# Reshaping a nanobody's interface with a YceI-like protein

The target is a lipid/polyisoprenoid-binding YceI-like domain-containing protein from Streptomyces.

Target sequence: MTVDGTWAITYQGPTGDKQADLVLSTDGTTMTGTFDGTPIDDGEIHGTEFSYTAKLTSPAKIKVKTTGTVDGDTMSGKVKAAFMTFKFSGKRKAE

Starting nanobody, numbered sequentially along the chain: QVQLVESGGGLVQAGGSLRLSCAVSGRTSSIDYTGWFRQAPGKEREFVAGIDRSGERSYVADSAKGRFTISRDNAKNSVYLQMDSLKPEDTALYYCAALVKADWFFVGLSSEYDYWGQGTQVTVSS

Structure prediction before any mutation:
Amino acid sequence: MTVDGTWAITYQGPTGDKQADLVLSTDGTTMTGTFDGTPIDDGEIHGTEFSYTAKLTSPAKIKVKTTGTVDGDTMSGKVKAAFMTFKFSGKRKAE
Amino acid sequence: QVQLVESGGGLVQAGGSLRLSCAVSGRTSSIDYTGWFRQAPGKEREFVAGIDRSGERSYVADSAKGRFTISRDNAKNSVYLQMDSLKPEDTALYYCAALVKADWFFVGLSSEYDYWGQGTQVTVSS
Repeated sequence: MTVDGTWAITYQGPTGDKQADLVLSTDGTTMTGTFDGTPIDDGEIHGTEFSYTAKLTSPAKIKVKTTGTVDGDTMSGKVKAAFMTFKFSGKRKAE
Repeated sequence: QVQLVESGGGLVQAGGSLRLSCAVSGRTSSIDYTGWFRQAPGKEREFVAGIDRSGERSYVADSAKGRFTISRDNAKNSVYLQMDSLKPEDTALYYCAALVKADWFFVGLSSEYDYWGQGTQVTVSS
């Protein structure tokens, strides 16, 4: 699968760059996994484009919505949360 | 203890400009992030812009991107919101808030902020 695996994600966040791991698995157009250890919801992949949501609960409850595109061993996209939209880039982690 | 005092609000015609100031006093070295929020009648409090301790990182919410600019002057312990191309929908009570421990996505949540000013009114007439 082109997106299956572990990705090192860098967000251009409001307090500086932040890194997190995104673990993805696909079954058809359904995408599952974890965002920084939190299970993702509503994961979809269509061609090279994917989306998911996640409900973070610590330090506070927030819902994030991610959309992105995979290109080989890289990905890029946007995360929307709390009136804010952040860009991210990612690289596939070595196994 | 941290105190925040906003100033610079007022009445302005659509298309005009205002500059809001937030004077921060007390234990200012404990503040990771300073944000501007606004609340119009009948609406929830909305993140507008924020800036980190050093001023190197700032963020403007999607509704104000390209029109508002946030900056800070650490020598004066002040944070500024420059508001250009104002629209009637920008009418709101504007609050400055300080966050002791910032964590990436959470700086947009008003419930996470530790200290708040009393607010300054901005009214944009058509």

All structures and outcomes described here came from computation, and none was measured in the laboratory.

## CDR3 and its surroundings

Round 1 introduced Phe106Val into the nanobody's CDR3, and the replacement was predicted to be tolerated. The phenylalanine had lain against target Leu56, Ser58, Pro59, Ala60 and Ile62, whereas valine reached only Pro59. Binder Trp104 also lost touch with target Phe35. Broad nonpolar coverage at position 106 apparently added little by itself. The starting design remained the parent sequence.

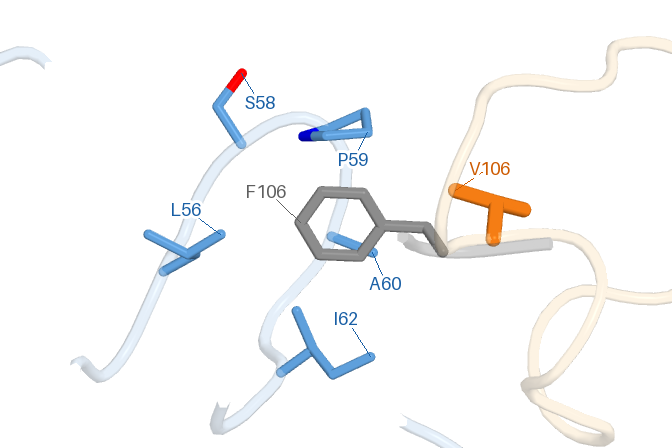
Phe106Val near target Leu56, Ser58, Pro59, Ala60 and Ile62, with the old side chain gray, the new one orange and the target's residues blue. Here and below, any dashes link polar atoms that lie close in one sampled model; a bond that most other predictions lack is treated as absent in the text.

Round 2 combined Tyr33Ile, Tyr59Trp, Ala102Ile and Leu109Trp, and predicted affinity fell sharply. In the parent sequence, Tyr33 of CDR1 had rested on target Pro14 and Thr15, and Tyr59 of CDR2 on target Met84, Thr85 and Phe86, with a hydrogen bond to the Thr85 backbone. In CDR3, Ala102 had grazed target Thr15 and Leu109 had met target Ile62. The variant could not be placed reliably, so no single replacement could be blamed.

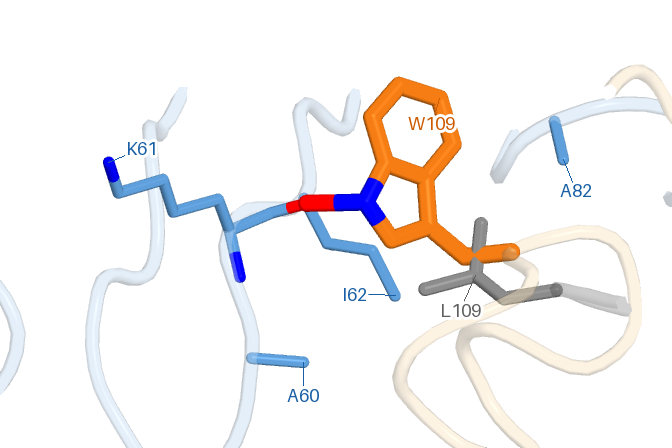
Leu109Trp with target Ala60, Lys61, Ile62 and Ala82.

Gly108Asn, in round 3, was computed to be strongly unfavorable. The CDR3 glycine had only brushed target Ala82, Phe83 and Met84, yet with asparagine no dependable complex emerged. Glycine takes up minimal room and permits backbone angles that other residues resist, and either property may have mattered here.

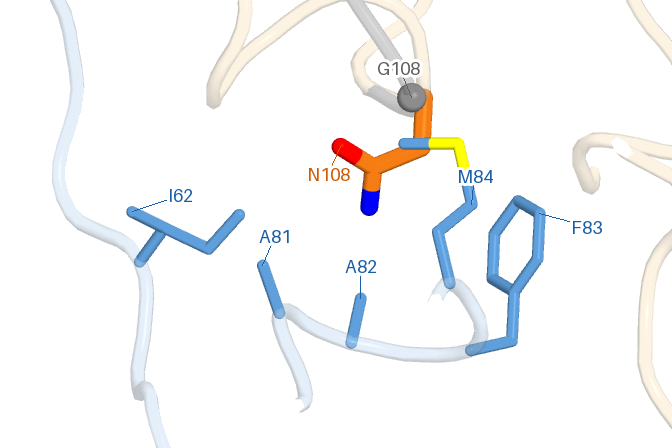
Gly108Asn with target Ile62, Ala81, Ala82, Phe83 and Met84.

With Glu112Gln in round 4, the modelled interaction got stronger. The CDR3 glutamate had sat against target Ala60, while glutamine just skimmed Pro59 and Ala60. Elsewhere, binder Trp104 gained contact with target Gly13 and a hydrogen bond to the Gly16 backbone but left Phe35, and binder Phe105 left target Ala81. Removing a charge beside a nonpolar patch may have helped, although the contacts offered no clear explanation. This variant became the parent sequence.

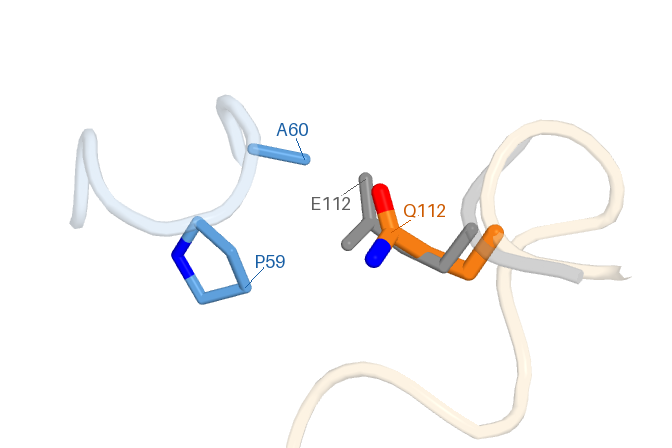
Glu112Gln beside target Pro59 and Ala60.

Round 5 brought together Tyr33Phe, Asp103Asn, Phe105Trp and Gly108Tyr, for a large predicted loss. Binder Asp103 had touched target Pro59, and binder Phe105 had nestled among target Lys18, Phe35, Leu56 and Phe86. The new arrangement was too uncertain to interpret. Given round 3, a bulky ring in place of Gly108 was a plausible cause, but the other replacements could have contributed.

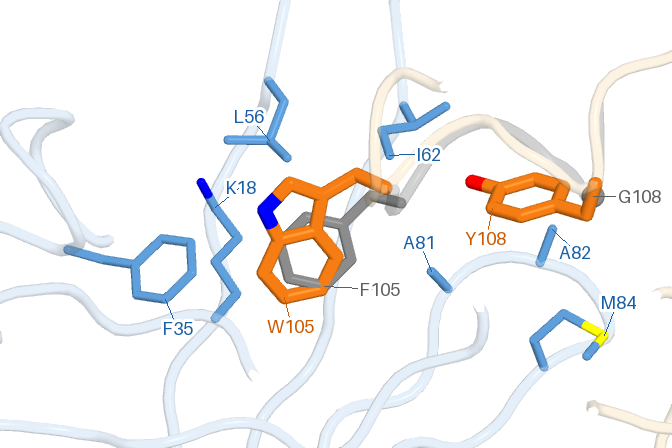
Phe105Trp and Gly108Tyr with target Lys18, Phe35, Leu56, Ile62, Ala81, Ala82 and Met84.

## The aromatic side chains at the interface

In round 6, Trp104Phe, Phe105Trp, Phe106Tyr and Val107Ile were together predicted to be advantageous. Phe104 kept the tryptophan's contacts with target Tyr11, Gln12, Gly13 and Lys18, gave up the hydrogen bond to Gly16 and reached Phe86. The larger Trp105 added target Tyr11 and Val79 to the hydrophobic cluster it occupied. Tyr106 left target Leu56 but formed hydrogen bonds to the backbone of Ser58 and Ala60. Ile107 stayed on target Pro14 and Met84 and extended to Thr15.

Beyond CDR3, binder Tyr33 gained a hydrogen bond to the target's Pro14 backbone, and binder Glu44 met target Phe83. Binder Arg57 lost its salt bridge to target Asp17, and binder Tyr59 no longer lay against target Thr85 and Phe86. The loop seemed to fit better as a whole, though this round could not apportion the credit. All four replacements were carried forward.

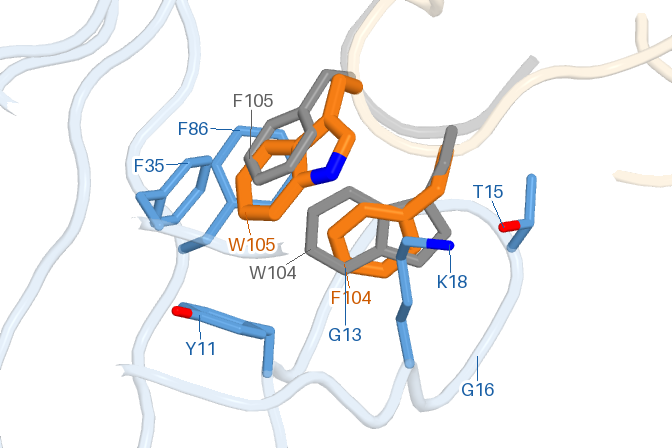
Trp104Phe and Phe105Trp with target Tyr11, Gly13, Thr15, Gly16, Lys18, Phe35 and Phe86.

Round 7 applied Tyr59Phe, Asp103Ala, Tyr106Lys and Gln112Tyr, and the modelled interaction became much weaker. Lacking a hydroxyl, Phe59 lost the hydrogen bond to the target's Thr85 backbone. Lys106 retained only target Pro59, without the tyrosine's backbone bonds. Ala103 still touched target Pro59, and Tyr112 settled on target Ala60. The bond between binder Tyr33 and target Pro14 also vanished. The missing hydrogen bonds may have been costly, but no replacement was isolated.

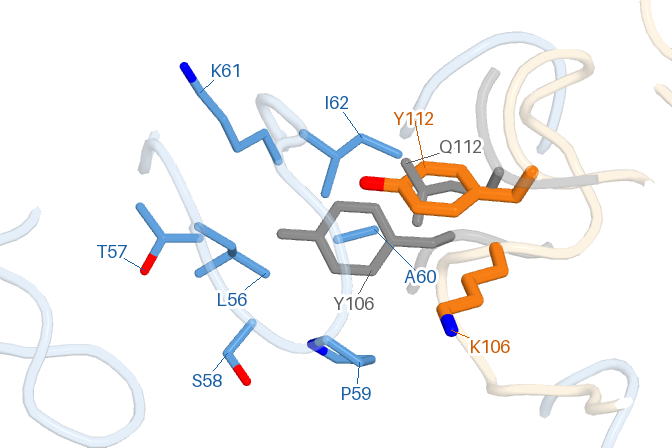
Tyr106Lys and Gln112Tyr along target residues Leu56 to Ile62.

Tyr33Ile was tried alone in round 8 and was predicted to be severely damaging. The tyrosine had covered target Pro14 and Thr15 while hydrogen-bonding to the Pro14 backbone. The isoleucine variant yielded no trustworthy binding geometry. A short, branched side chain probably could supply neither the flat face that suits a proline ring nor the polar tip.

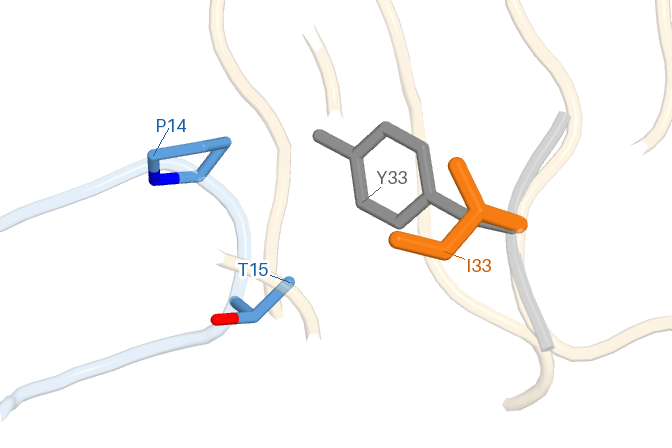
Tyr33Ile near target Pro14 and Thr15, with the variant laid onto the earlier design's pose.

Predicted affinity fell in round 9 with Tyr106Leu. Leucine still met target Pro59, Ala60 and Ile62, but it lost Ser58 and could not hydrogen-bond through its side chain. New contacts elsewhere, including binder Trp105 with target Val64, did not compensate. Since valine had matched phenylalanine in round 1, tyrosine's advantage probably lay more in its hydrogen bonds than in its bulk.

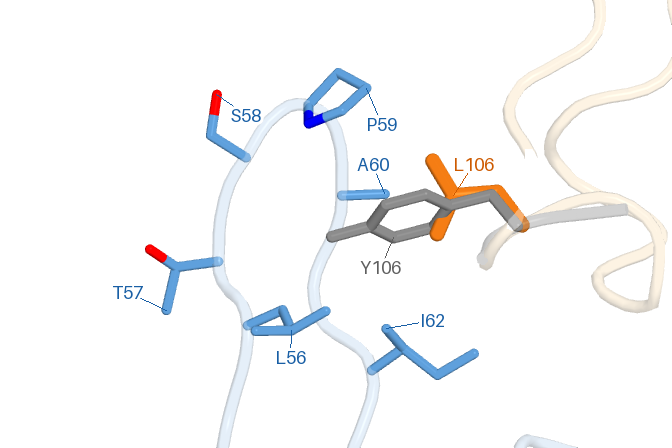
Tyr106Leu with target Leu56, Thr57, Ser58, Pro59, Ala60 and Ile62.

Round 10 tested Phe104Asp, which produced a large predicted loss. Aspartate left target Tyr11, Gln12 and Phe86 and moved toward Pro14 and Thr15, hydrogen-bonding to both the backbone and side chain of Thr15. Binder Tyr33 lost its bond to target Pro14. The new polar contacts apparently could not repay the loss of ring packing and the cost of partly burying a charge.

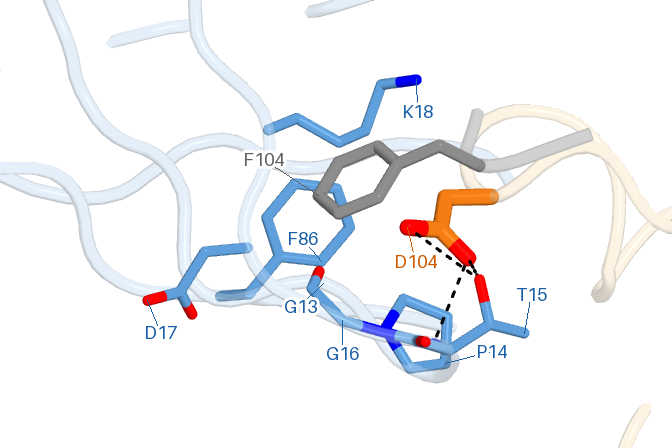
Phe104Asp with target residues Gly13 to Lys18 and Phe86.

## CDR2 and CDR3 against the target's loops and strands

Leu109Ile, in round 11, left predicted affinity essentially unchanged. Both isomers rested on target Ile62, suggesting that this contact was insensitive to their branching. Binder Asp62, in the framework, gained a backbone hydrogen bond with target Phe83 and contact with Met84, while binder Glu44 left Phe83. The parent sequence kept its leucine.

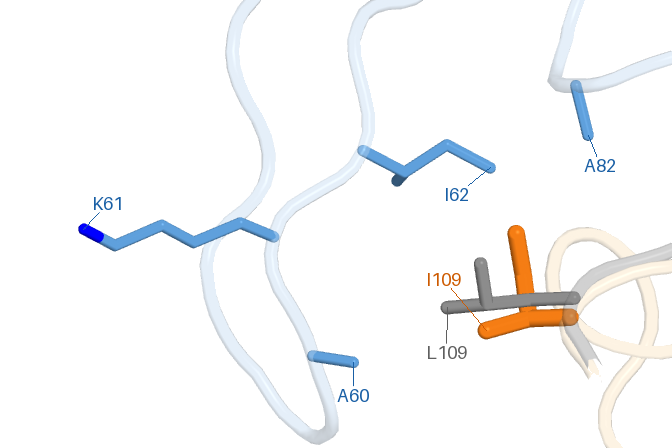
Leu109Ile with target Ala60, Lys61, Ile62 and Ala82.

The round 12 combination of Tyr33Phe, Tyr59Met, Ala102Pro and Ile107Glu was computed to be highly unfavorable. No credible complex was obtained, so the cause remained uncertain. The replacements removed the hydroxyls of two tyrosines that had bonded to the target's backbone, and put a rigid proline into CDR3. They also introduced a charge where Ile107 had lain against target Pro14, Thr15 and Met84.

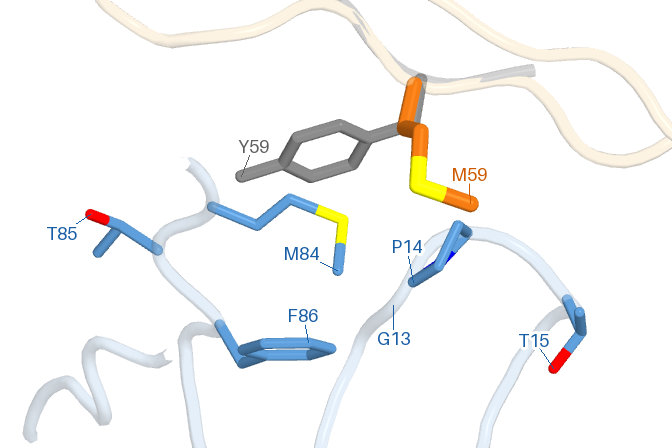
Tyr59Met near target Gly13, Pro14, Thr15, Met84, Thr85 and Phe86, with the variant laid onto the earlier design's pose.

Round 13 made the replacements Tyr59Lys, Phe104Ile, Gly108Trp and Leu109Phe, and predicted affinity dropped steeply. Again the binder's position could not be established. Lysine brought a charge to a site facing target Pro14 and Met84, isoleucine removed the ring beside target Tyr11, and larger side chains took over positions 108 and 109. The result fitted a need for glycine at binder position 108 without isolating it.

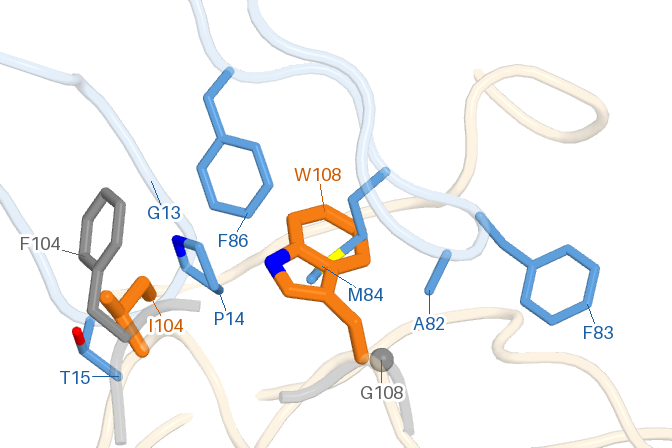
Phe104Ile and Gly108Trp near target Gly13 to Thr15, Ala82 to Met84 and Phe86, with the variant laid onto the earlier design's pose.

With Phe104Gln in round 14, the modelled interaction got weaker. Glutamine held on to target Lys18 and Phe86 and reached Pro14, but lost Tyr11, Gln12 and Gly13. Binder Trp105 exchanged target Lys18 for Val64. The penalty was smaller than with aspartate, perhaps because a longer, neutral side chain preserved some of the packing without burying a charge.

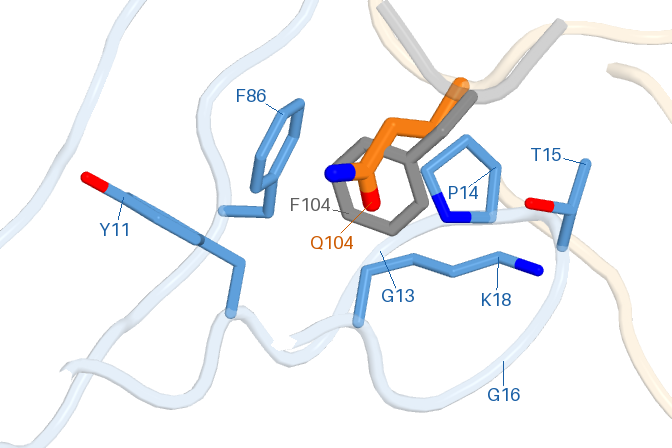
Phe104Gln with target Tyr11, Gly13, Pro14, Thr15, Gly16, Lys18 and Phe86.

Phe104Trp restored the starting residue in round 15 and was predicted to be strongly damaging. Tryptophan made much the same contacts as phenylalanine, trading target Gln12 for Pro14, so those contacts hardly explained the size of the loss. As with aspartate, however, binder Tyr33 lost its hydrogen bond to target Pro14. The larger ring may have been hard to accommodate now that position 105 also held tryptophan. In this setting, aromatic character alone was not enough.

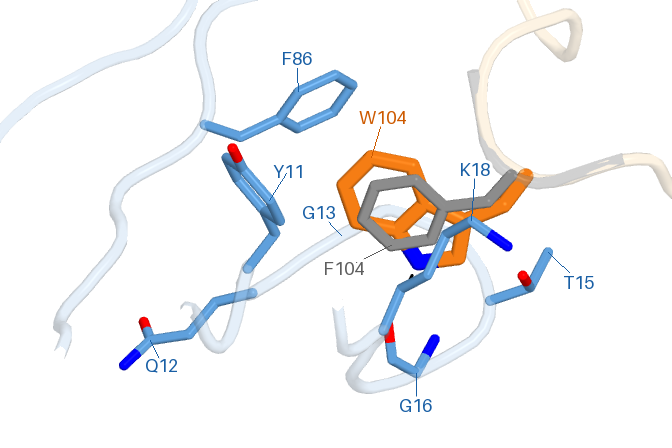
Phe104Trp with target Tyr11, Gln12, Gly13, Thr15, Gly16, Lys18 and Phe86.

Round 16 introduced Tyr59Val in CDR2 and gave a predicted gain. Valine kept the contacts with target Pro14 and Met84 but gave up the hydrogen bond to the Thr85 backbone. Binder Asp62 now bonded to that backbone instead, formed a backbone-to-backbone bond with target Phe83 and met Met84. The smaller side chain may have let the framework settle closer to the target. Some of these Asp62 contacts had appeared in rounds 7 and 11 without benefit, so they were probably only part of the explanation. Val59 joined the parent sequence.

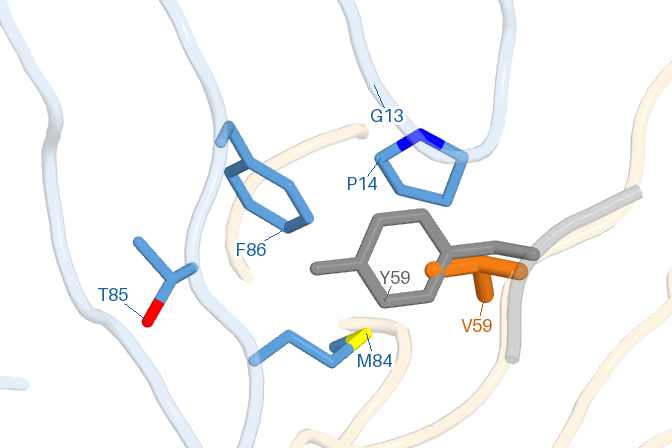
Tyr59Val with target Gly13, Pro14, Met84, Thr85 and Phe86.

In round 17, Tyr106Leu was tested on the updated parent sequence and was computed to be unfavorable. As in round 9, leucine stayed against target Pro59, Ala60 and Ile62 but lost the hydrogen bonds to the Ser58 and Ala60 backbone. No other contacts shifted, which strengthened the inference that these bonds mattered. Tyr106 was retained.

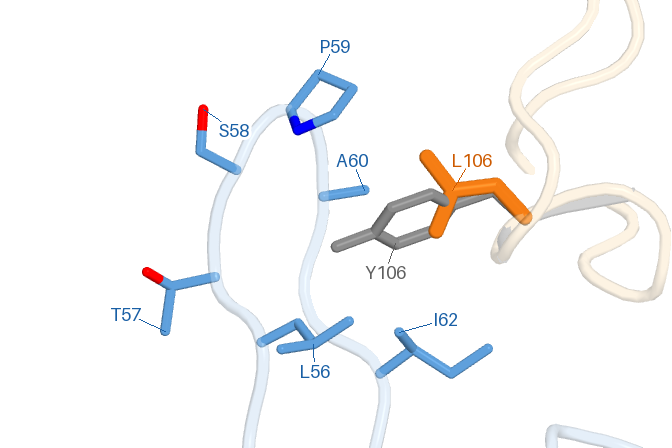
Tyr106Leu in the Val59 background, with target Leu56, Thr57, Ser58, Pro59, Ala60 and Ile62.

## The interface as a whole

The best design was the one from round 16, carrying Tyr59Val, Trp104Phe, Phe105Trp, Phe106Tyr, Val107Ile and Glu112Gln. Its predicted affinity was far higher than that of the starting nanobody, and its interface was modelled with confidence.

Final sequence: QVQLVESGGGLVQAGGSLRLSCAVSGRTSSIDYTGWFRQAPGKEREFVAGIDRSGERSVVADSAKGRFTISRDNAKNSVYLQMDSLKPEDTALYYCAALVKADFWYIGLSSQYDYWGQGTQVTVSS

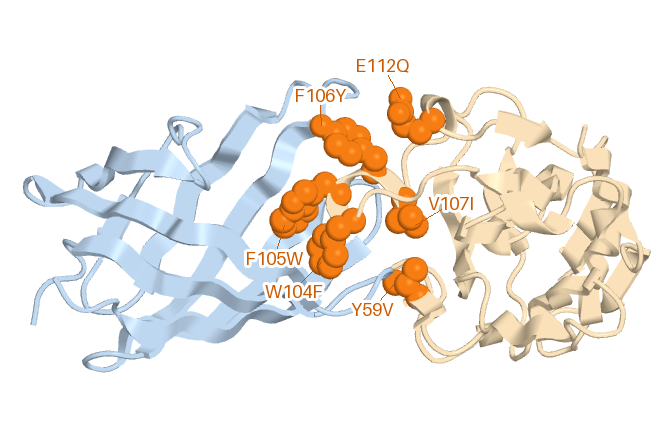
The whole final complex, with the target pale blue, the binder pale orange and the side chains that differ from the start as orange spheres.

For this target, the predictions favored a CDR3 that presented a closely fitted hydrophobic surface. Binder position 104 preferred phenylalanine, against target Tyr11 to Pro14, Lys18 and Phe86. Trp105 lay among target Tyr11, Phe35, Leu56, Val64, Val79 and Phe86, and Ile107 bridged target Pro14, Thr15 and Met84, although neither was tested alone. Tyrosines at binder positions 33 and 106 combined ring packing with hydrogen bonds to the backbone of target loops, at Pro14 and at Ser58 and Ala60 respectively.

Around this core, the predictions favored a compact valine at binder position 59, neutral glutamine over glutamate at 112, and leucine or isoleucine at 109. In the framework, Glu46, Phe47 and Asp62 together held the target's stretch from Phe83 to Thr85. The changes they argued against were giving Gly108 a side chain, exchanging Tyr33 or Tyr106 for an aliphatic residue, and placing aspartate, glutamine or the bulkier tryptophan at position 104 beside Trp105.